Reshaping an antibody against yeast Ste50

The starting design is an antibody Fv, a pair of heavy and light variable domains, with no reliably predicted position on its target, the Ste50 protein of Saccharomyces cerevisiae. All structures and effects described here are predictions from a model, and none has been checked by experiment.

Target sequence: GSHMNNEDFSQWSVDDVITWCISTLEVEETDPLCQRLRENDIVGDLLPELCLQDCQDLCDGDLNKAIKFKILINKMRDSKLEWKD

Starting design: VH: EVQLVESGGGLVQPGGSLRLSCAASGFIFDISIMHWVRQAPGKGLEWVASIYPQYGLSSYADSVKGRFTISADTSKNTAYLQMNSLRAEDTAVYYCARQSLSYTGGGLYTFMALDYWGQGTLVTVSS VL: DIQMTQSPSSLSASVGDRVTITCRASQSIGSSLAWYQQKPGKAPKLLIYSASSLQSGVPSRFSGSRSGTDFTLTISSLQPEDFATYYCQQTYSTPWTFGQGTKVEIK

Here is the predicted structure of the unmutated complex.
Amino acid sequence: GSHMNNEDFSQWSVDDVITWCISTLEVEETDPLCQRLRENDIVGDLLPELCLQDCQDLCDGDLNKAIKFKILINKMRDSKLEWKD
Amino acid sequence: EVQLVESGGGLVQPGGSLRLSCAASGFIFDISIMHWVRQAPGKGLEWVASIYPQYGLSSYADSVKGRFTISADTSKNTAYLQMNSLRAEDTAVYYCARQSLSYTGGGLYTFMALDYWGQGTLVTVSS
Amino acid sequence: DIQMTQSPSSLSASVGDRVTITCRASQSIGSSLAWYQQKPGKAPKLLIYSASSLQSGVPSRFSGSRSGTDFTLTISSLQPEDFATYYCQQTYSTPWTFGQGTKVEIK
């Protein structure tokens, strides 16, 4: 789960999304992913809409990072109260 | 059991082309990521390219971009490496390797490692 | 590009010895590191993934650990069949990179 102020990812700002990526993907804020998320205004409710190609584009062509990102998005979307414990 | 069998290696002149194949069995090919890794004689390992066959998405090392193309045929459980404009520095044993995306522990999970490797196929680029 | 620096480049040890091999990343890679064993004329074999997780079928004398950007492969009691070259690999970002290898010789 996220430790952001809002557990409902659909309410996340771009900055909240970036903070989540930094902590869950262990990337620096200067990572191309963070820059591209800001450039494209990827807010929380857009995360489920990203296909794998979108994730690869956001990750500056890095296929493995894109797959990790997409898996984390899917887990976040699919999480239940019993899974957050 | 997981098996990866490379073929297509051989002797080729500089500037020539060669197509490598990696026949896979014993796992769900579509949800695996297939890689090519090469090893020049007496040298270490160098990653070349990867593909996620289900989506046809690929990634390449800078040293081969524009010259090599990785592809996959999911109906044949086979990955390919088309190598064009070959140079002497491309001489190596080429391995195909699997990155596991497995159903363990209650869902799809990715291992950030290459858990099975083929035997390798030798490519020699020489006049 | 992330550079992986292994040390030592080679070592000799006796059966039963504890052997350690280190690998340092040029930047943070989290736990996205694997260790491989390669015997002459053979393909590499995965030993450790995610820095410390033992691959199925690998003897428990092999272990991996992480301290920041420093990673260690340990063989707790070296066996004759452990003669090989060992490689680390980062899988954090493209291009994936391997260390230059550590050759382990028995005796």

Residues are numbered sequentially along each chain, not by an antibody numbering scheme. Each trial alters the working design, meaning the best one so far, and is judged against it.

Trial 1. What happens with heavy His35 to Asn and light Tyr92 to Lys? They lie in the first heavy and third light binding loops, with no contacts yet assignable.

Result: The pair is expected to hurt. The antibody still has no dependable placement, so contacts cannot explain why.

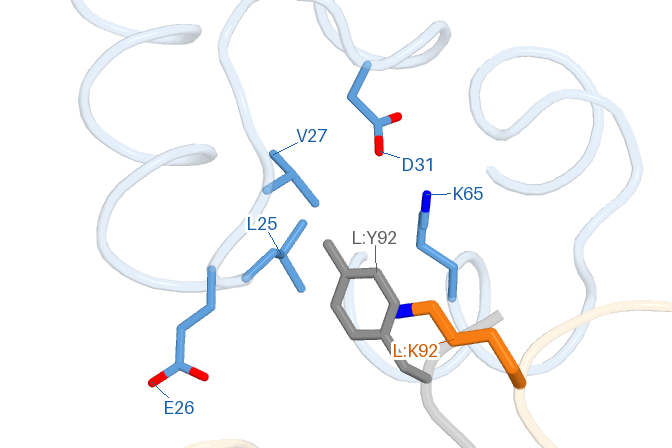
Light Tyr92 to Lys, with the old side chain gray, the new one orange, and target Leu25, Glu26, Val27, Asp31 and Lys65 blue. These views use one predicted model apiece and draw its polar contacts as dashes; the discussion ignores those that don't recur across predictions.

Trial 2. What does heavy Ser58 to Thr do alone? This serine, in the second heavy loop, has no established partner.

Result: The prediction is essentially unchanged, and serine stays. Threonine keeps the hydroxyl and adds a methyl group, a modest change that leaves the placement unresolved.

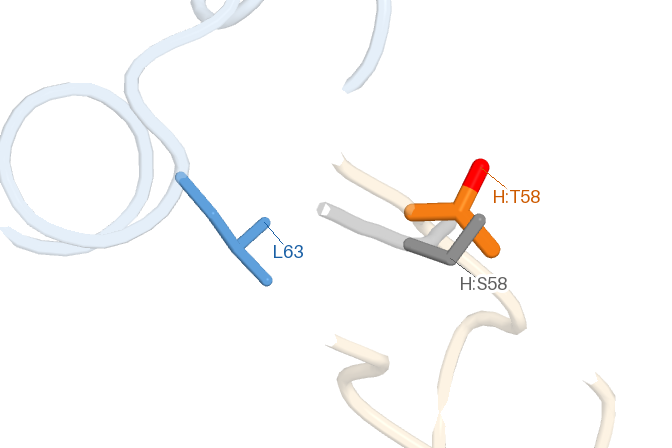
Heavy Ser58 to Thr beside target Leu63.

Trial 3. How do heavy Ile33 to Glu and heavy Tyr52 to His fare? These positions, in the first and second heavy loops, also lack defined contacts.

Result: The variant comes out behind in the prediction. Both side chains become more polar, but no trustworthy complex emerges to suggest a cause.

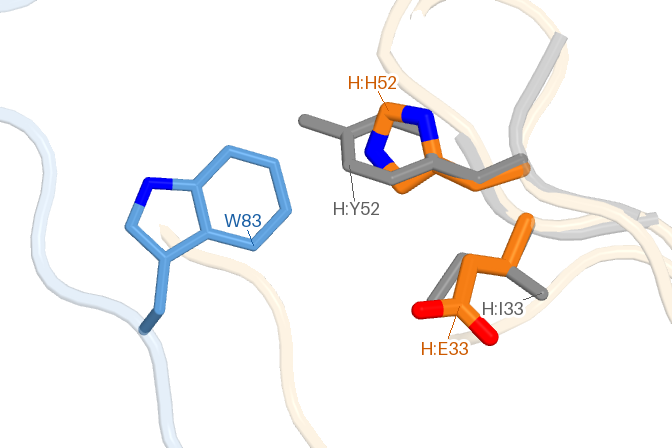
Heavy Ile33 to Glu and Tyr52 to His, with target Trp83.

Trial 4. What about heavy Tyr52 to Pro with heavy Leu57 to Val? Both belong to the second heavy loop, and what they touch is uncertain.

Result: This is predicted to diminish binding. Proline and valine restrict the backbone and might distort the loop, though there is no settled interface to support that idea.

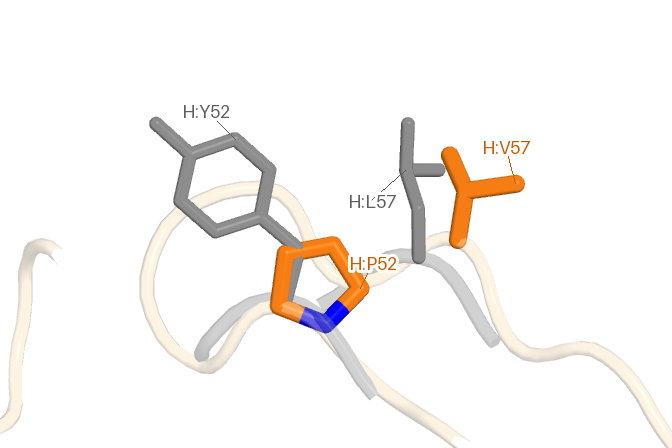
Heavy Tyr52 to Pro and Leu57 to Val, with no target residue near enough to draw.

Trial 5. What follows from heavy Leu108 to Asp and heavy Tyr109 to Thr? These neighbours in the third heavy loop have no identifiable partners so far.

Result: Together they are expected to help, and both enter the working design. The antibody now takes a definite position, with heavy Asp108 grazing target Lys75 and heavy Thr109 resting against target Lys68. Smaller polar residues, one of them acidic, plausibly suit this lysine-rich helix, although neither can be credited alone.

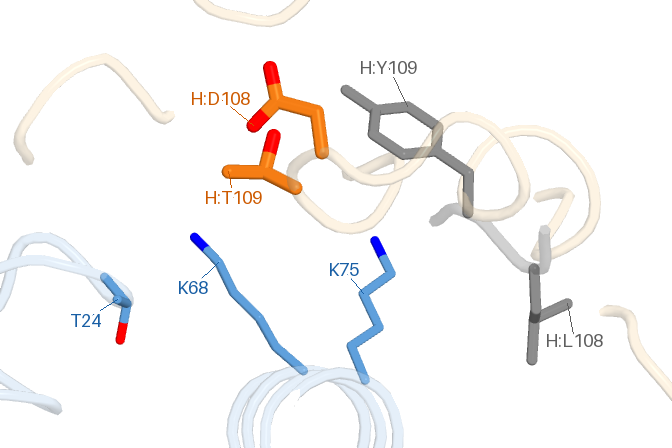
Heavy Leu108 to Asp and Tyr109 to Thr, with target Thr24, Lys68 and Lys75.

Trial 6. How does heavy Ser58 to Thr combine with light Thr94 to Tyr? The serine's backbone hydrogen-bonds to target Gln56. Light Thr94, in the third light loop, lies against target Asp62 and bonds to it through its own backbone.

Result: The combination is expected to hurt. The placement becomes uncertain again, perhaps because tyrosine is too large for the space beside target Asp62.

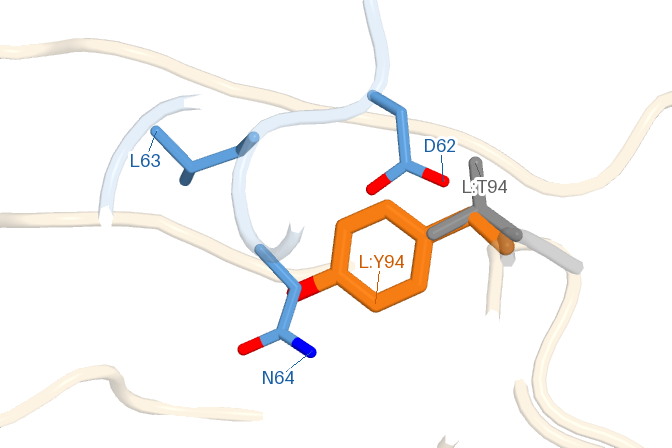
Light Thr94 to Tyr, with target Asp62, Leu63 and Asn64.

Trial 7. What comes of light Ser31 to Tyr and light Trp96 to Arg? The serine, in the first light loop, brushes target Glu26, while the tryptophan, in the third, presses on target Asn64.

Result: Predicted binding diminishes sharply, and no clear docking remains. Exchanging a broad aromatic ring for a positive charge near a lysine-rich helix may be costly, but the new tyrosine could also contribute.

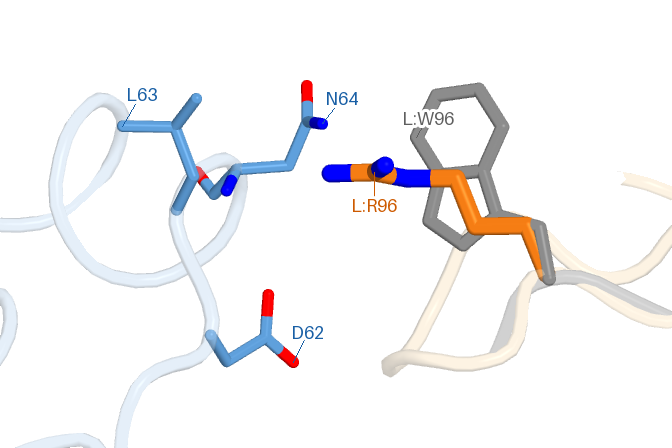
Light Trp96 to Arg, with target Asp62, Leu63 and Asn64.

Trial 8. What is the effect of heavy Phe111 to Val with light Gly30 to Arg? The phenylalanine, in the third heavy loop, has no lasting contact, and the glycine, in the first light loop, just reaches target Glu26.

Result: The pair is predicted to boost binding and is carried forward. Light Arg30 forms a salt bridge with target Glu28, lies along target Glu26 and Glu28, and hydrogen-bonds to the backbone of target Ile22 and Val27. Light Tyr92 gains hydrogen bonds with target Glu28 and Lys65, while heavy Tyr52, Leu57 and Ser59 lose contacts with target Leu63. A long, positive side chain on this acidic loop is the likeliest explanation, though heavy Val111, still without a partner, may act indirectly.

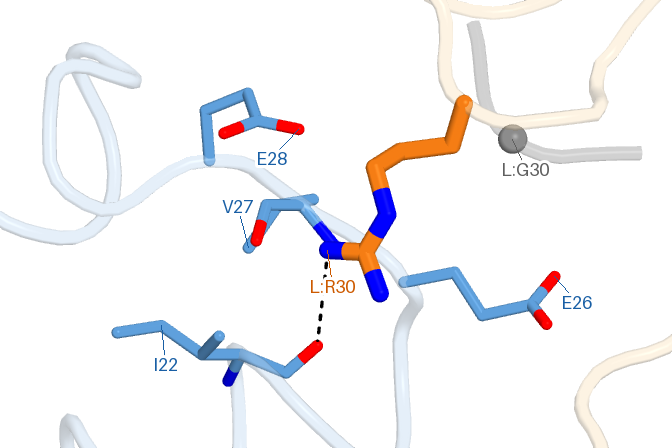
Light Gly30 to Arg, with target Ile22, Glu26, Val27 and Glu28.

Trial 9. Where do heavy Ser58 to Asp and light Tyr92 to Ile lead? The serine has its backbone bond to target Gln56. The tyrosine rests on target Val27, hydrogen-bonds to target Asp31 and the backbone of target Glu28, and uses its own backbone to hold target Lys65.

Result: The variant falls far behind in the prediction and cannot be placed reliably. Isoleucine lacks tyrosine's ring and hydroxyl, which probably matters, although the added heavy-chain charge may share the blame.

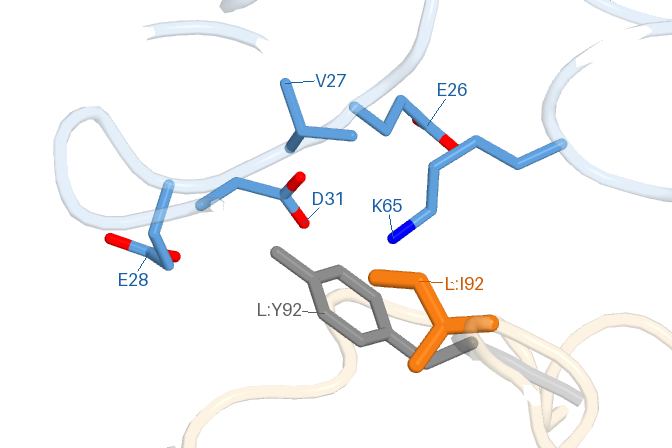
Light Tyr92 to Ile, with target Glu26, Val27, Glu28, Asp31 and Lys65.

Trial 10. What about heavy Tyr52 to Ile and light Ser28 to His? The tyrosine sits against target Leu52 and Ile67. The serine, in the first light loop, touches and hydrogen-bonds to target Glu28.

Result: These replacements are expected to hurt badly, and the complex loses its defined arrangement. Isoleucine may not cover the hydrophobic patch as a ring does, and histidine may not fit where serine did.

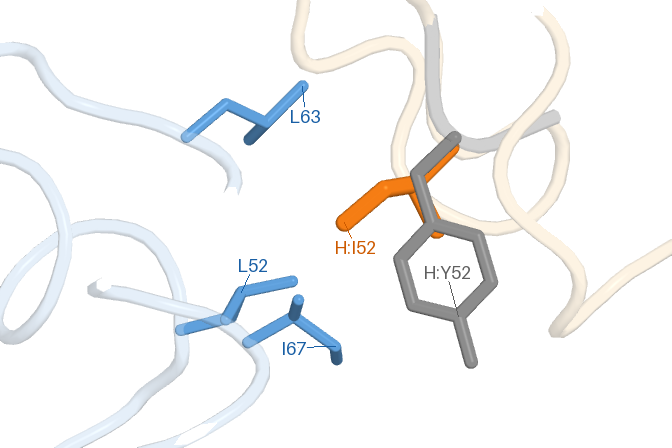
Heavy Tyr52 to Ile, with target Leu52, Leu63 and Ile67.

Trial 11. What does heavy Thr110 to Val do alone? This threonine in the third heavy loop makes only glancing contact with target Lys68.

Result: Valine comes out ahead in the prediction and is kept. It nestles against target Lys68 and Ile71, and light Thr94 gains a hydrogen bond to target Asp62. Exchanging a hydroxyl for a methyl preserves the shape, so the benefit likely comes from a nonpolar match to the isoleucine and the lysine's hydrocarbon stem.

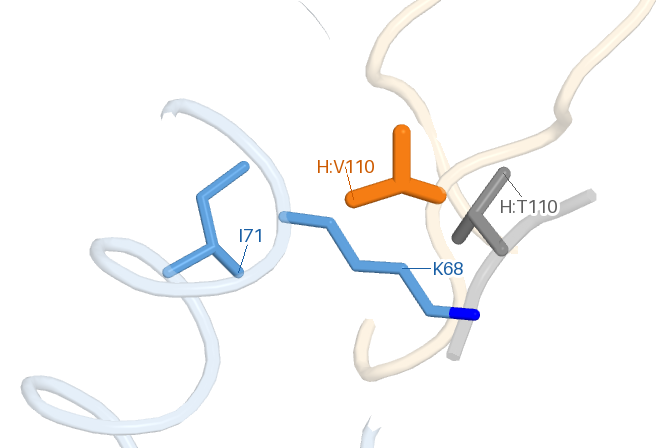
Heavy Thr110 to Val, with target Lys68 and Ile71.

Trial 12. How do heavy Thr104 to Asp and light Tyr92 to His fare? The threonine, in the third heavy loop, has no consistent partner, whereas the tyrosine engages target Val27, Glu28, Asp31 and Lys65.

Result: They are predicted to diminish binding greatly. Heavy Asp104 finds no partner, and light His92 only bonds to the backbone of target Glu26. Light Ser93 gains a bond to target Lys65, but light Arg30 loses its bond to target Ile22 and its packing against target Glu28. As with isoleucine, the shorter side chain seems unable to sustain tyrosine's network.

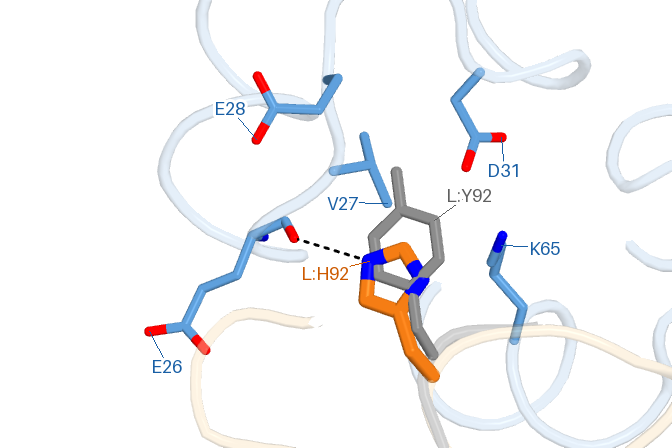
Light Tyr92 to His, with target Glu26, Val27, Glu28, Asp31 and Lys65.

Trial 13. What happens with heavy Ser58 to Thr and heavy Met112 to Val? The serine's backbone holds target Gln56, and the methionine, in the third heavy loop, leans on target Asn64.

Result: The prediction puts this variant far behind. Heavy Thr58 keeps the backbone bond, and heavy Val112 touches target Asn64 and Lys68. However, heavy Leu57 leaves target Gln53, and light Arg30 loses its bond to target Ile22. A branched valine might shift the wider fit, but the local contacts do not explain so large a setback.

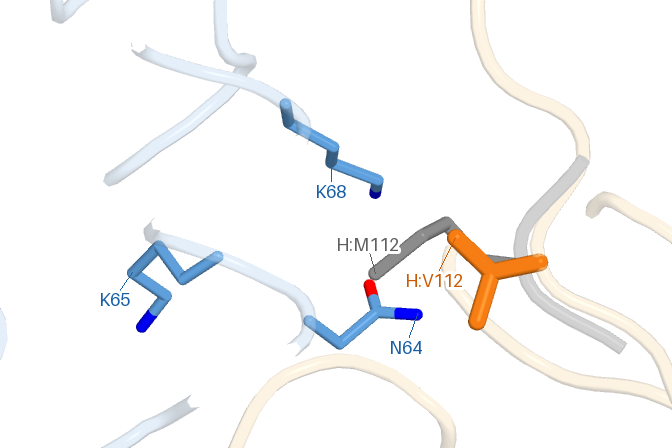
Heavy Met112 to Val, with target Asn64, Lys65 and Lys68.

Trial 14. What follows from heavy Ser50 to Arg and heavy Val110 to Trp? The serine, in the second heavy loop, skims target Leu63 and Asn64, and the valine meets target Lys68 and Ile71.

Result: The pair is expected to hurt severely, with no credible placement left. Both new side chains are much larger, so crowding at either site is plausible.

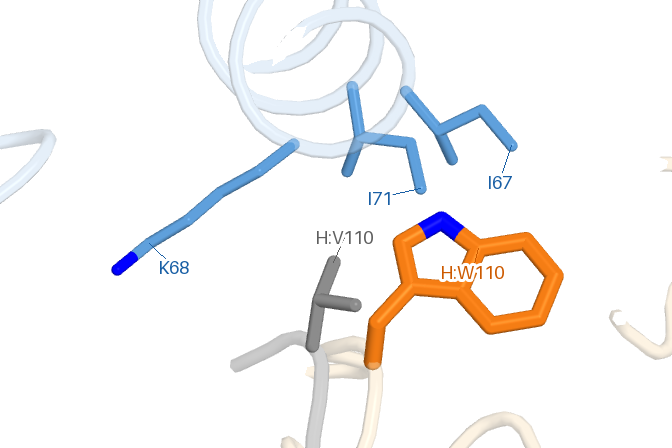
Heavy Val110 to Trp, with target Ile67, Lys68 and Ile71.

Trial 15. How does heavy Ser58 to Thr combine with heavy Val110 to Phe? The serine's partner is still target Gln56, and the valine's are target Lys68 and Ile71.

Result: Binding is predicted to diminish. Both positions keep their partners, yet hydrogen bonds vanish from light Arg30 to target Ile22 and from light Thr94 to target Asp62. The larger ring may nudge the antibody enough to loosen the light chain's contacts.

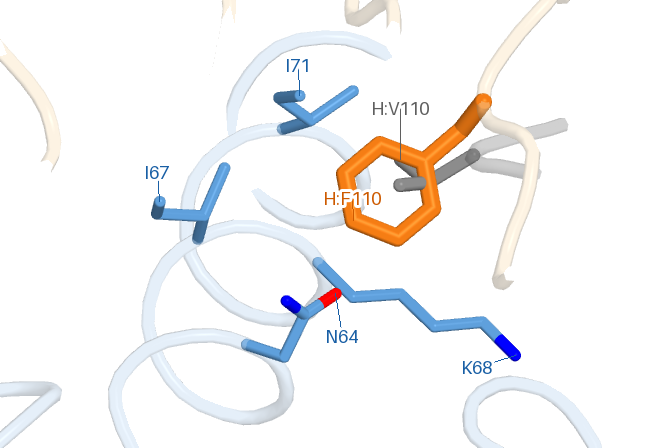
Heavy Val110 to Phe, with target Asn64, Ile67, Lys68 and Ile71.

Trial 16. What comes of heavy Ile33 to Gln and light Thr94 to Tyr? The isoleucine lies against target Ile67, while the threonine touches and hydrogen-bonds to target Asp62.

Result: This design comes out behind in the prediction and docks differently. Heavy Gln33 scarcely reaches target Ile67, and light Tyr94 moves onto target Leu52 and Leu63, its backbone bonding to target Gln56. These contacts apparently do not repay what the earlier arrangement offered.

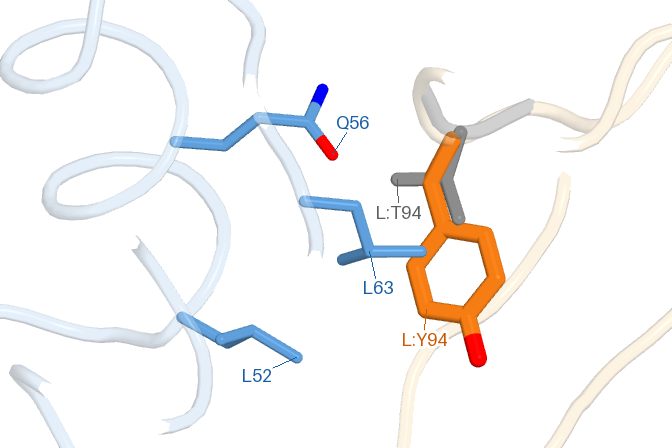
Light Thr94 to Tyr, with target Leu52, Gln56 and Leu63.

Trial 17. What about heavy Leu57 to Gly with heavy Ser58 to Thr? The leucine rests on target Leu52 and Gln53, next to the serine's backbone bond to target Gln56.

Result: The pair is expected to help and joins the working design. Heavy Gly57 only brushes target Gln56 and Leu63, and heavy Thr58 retains the backbone bond. Nearby, heavy Tyr55 gains packing against target Gln53 and Leu63 and a hydrogen bond to target Gln56. Glycine may give that tyrosine room to settle. The threonine's share is unclear, since it also appears in neutral and losing variants.

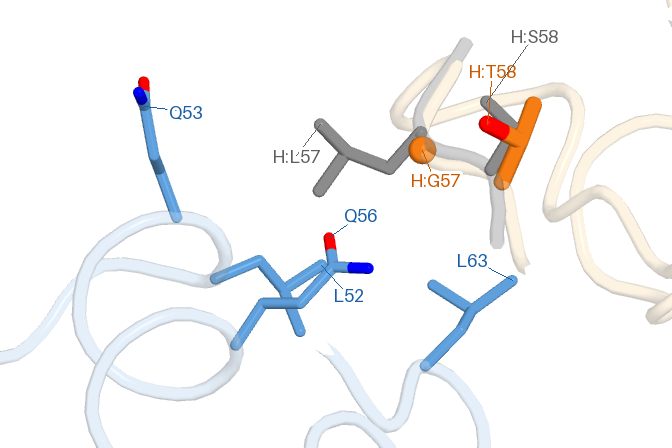
Heavy Leu57 to Gly and Ser58 to Thr, with target Leu52, Gln53, Gln56 and Leu63.

Trial 18. What is the effect of heavy Ile28 to Thr and heavy Ile31 to Asp? Both sit in the first heavy loop, without persistent target contact.

Result: They are predicted to boost binding, and both are kept. Neither new residue engages the target steadily, but the backbone of heavy Gly107 gains a hydrogen bond to target Lys75. The effect appears indirect, and the contacts do not show how it arises.

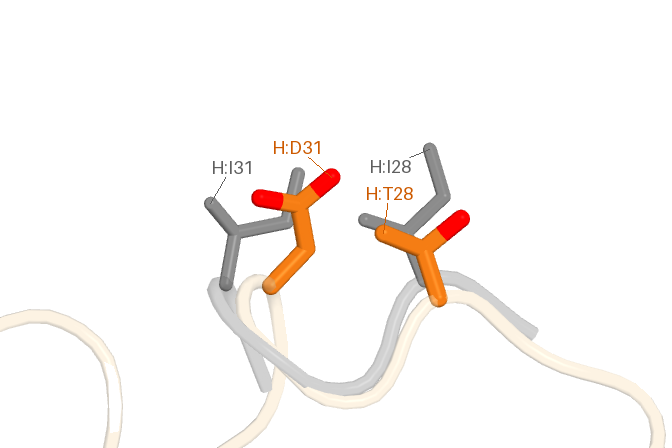
Heavy Ile28 to Thr and Ile31 to Asp, with no target residue near enough to draw.

This working design is the best overall, far ahead of the start in the prediction and with a confidently modelled interface. Its heavy chain carries Ile28 to Thr, Ile31 to Asp, Leu57 to Gly, Ser58 to Thr, Leu108 to Asp, Tyr109 to Thr, Thr110 to Val and Phe111 to Val, and its light chain carries Gly30 to Arg.

Final design: VH: EVQLVESGGGLVQPGGSLRLSCAASGFTFDDSIMHWVRQAPGKGLEWVASIYPQYGGTSYADSVKGRFTISADTSKNTAYLQMNSLRAEDTAVYYCARQSLSYTGGGDTVVMALDYWGQGTLVTVSS VL: DIQMTQSPSSLSASVGDRVTITCRASQSIRSSLAWYQQKPGKAPKLLIYSASSLQSGVPSRFSGSRSGTDFTLTISSLQPEDFATYYCQQTYSTPWTFGQGTKVEIK

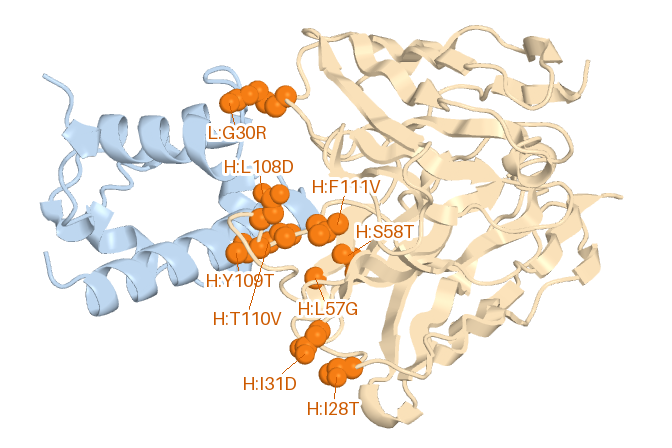
The whole final complex, with the target pale blue, the binder pale orange and side chains that differ from the start as orange spheres.

At the target's acidic loop, from Glu26 to Asp31, the predictions favor positive charge and hydrogen-bond donors: arginine at light 30, supported by serine at light 28 and tyrosine at light 92. Target Asp62 suits the small hydroxyl-bearing light Thr94, while target Asn64 is flanked by light Trp96 and heavy Met112 and hydrogen-bonded by heavy Gln99.

Over target Leu52, Leu63, Ile67 and Ile71, they favor aromatic and aliphatic cover from heavy Tyr52, Tyr55, Ile33 and Leu101, with glycine at heavy 57 and bordering hydrogen bonds from heavy Thr58 and Ser59. Along target Lys68 to Lys75, they favor compact residues: nonpolar valine at heavy 110, threonine at heavy 109, aspartate at heavy 108 and a backbone bond from heavy Gly107.

The predictions argue against large rings at heavy 110 or light 94, arginine at heavy 50, polar residues at heavy 33, and giving up heavy Tyr52, heavy Met112, light Tyr92 or light Trp96. Each of these cautions rests on paired replacements, so the individual costs remain inferences.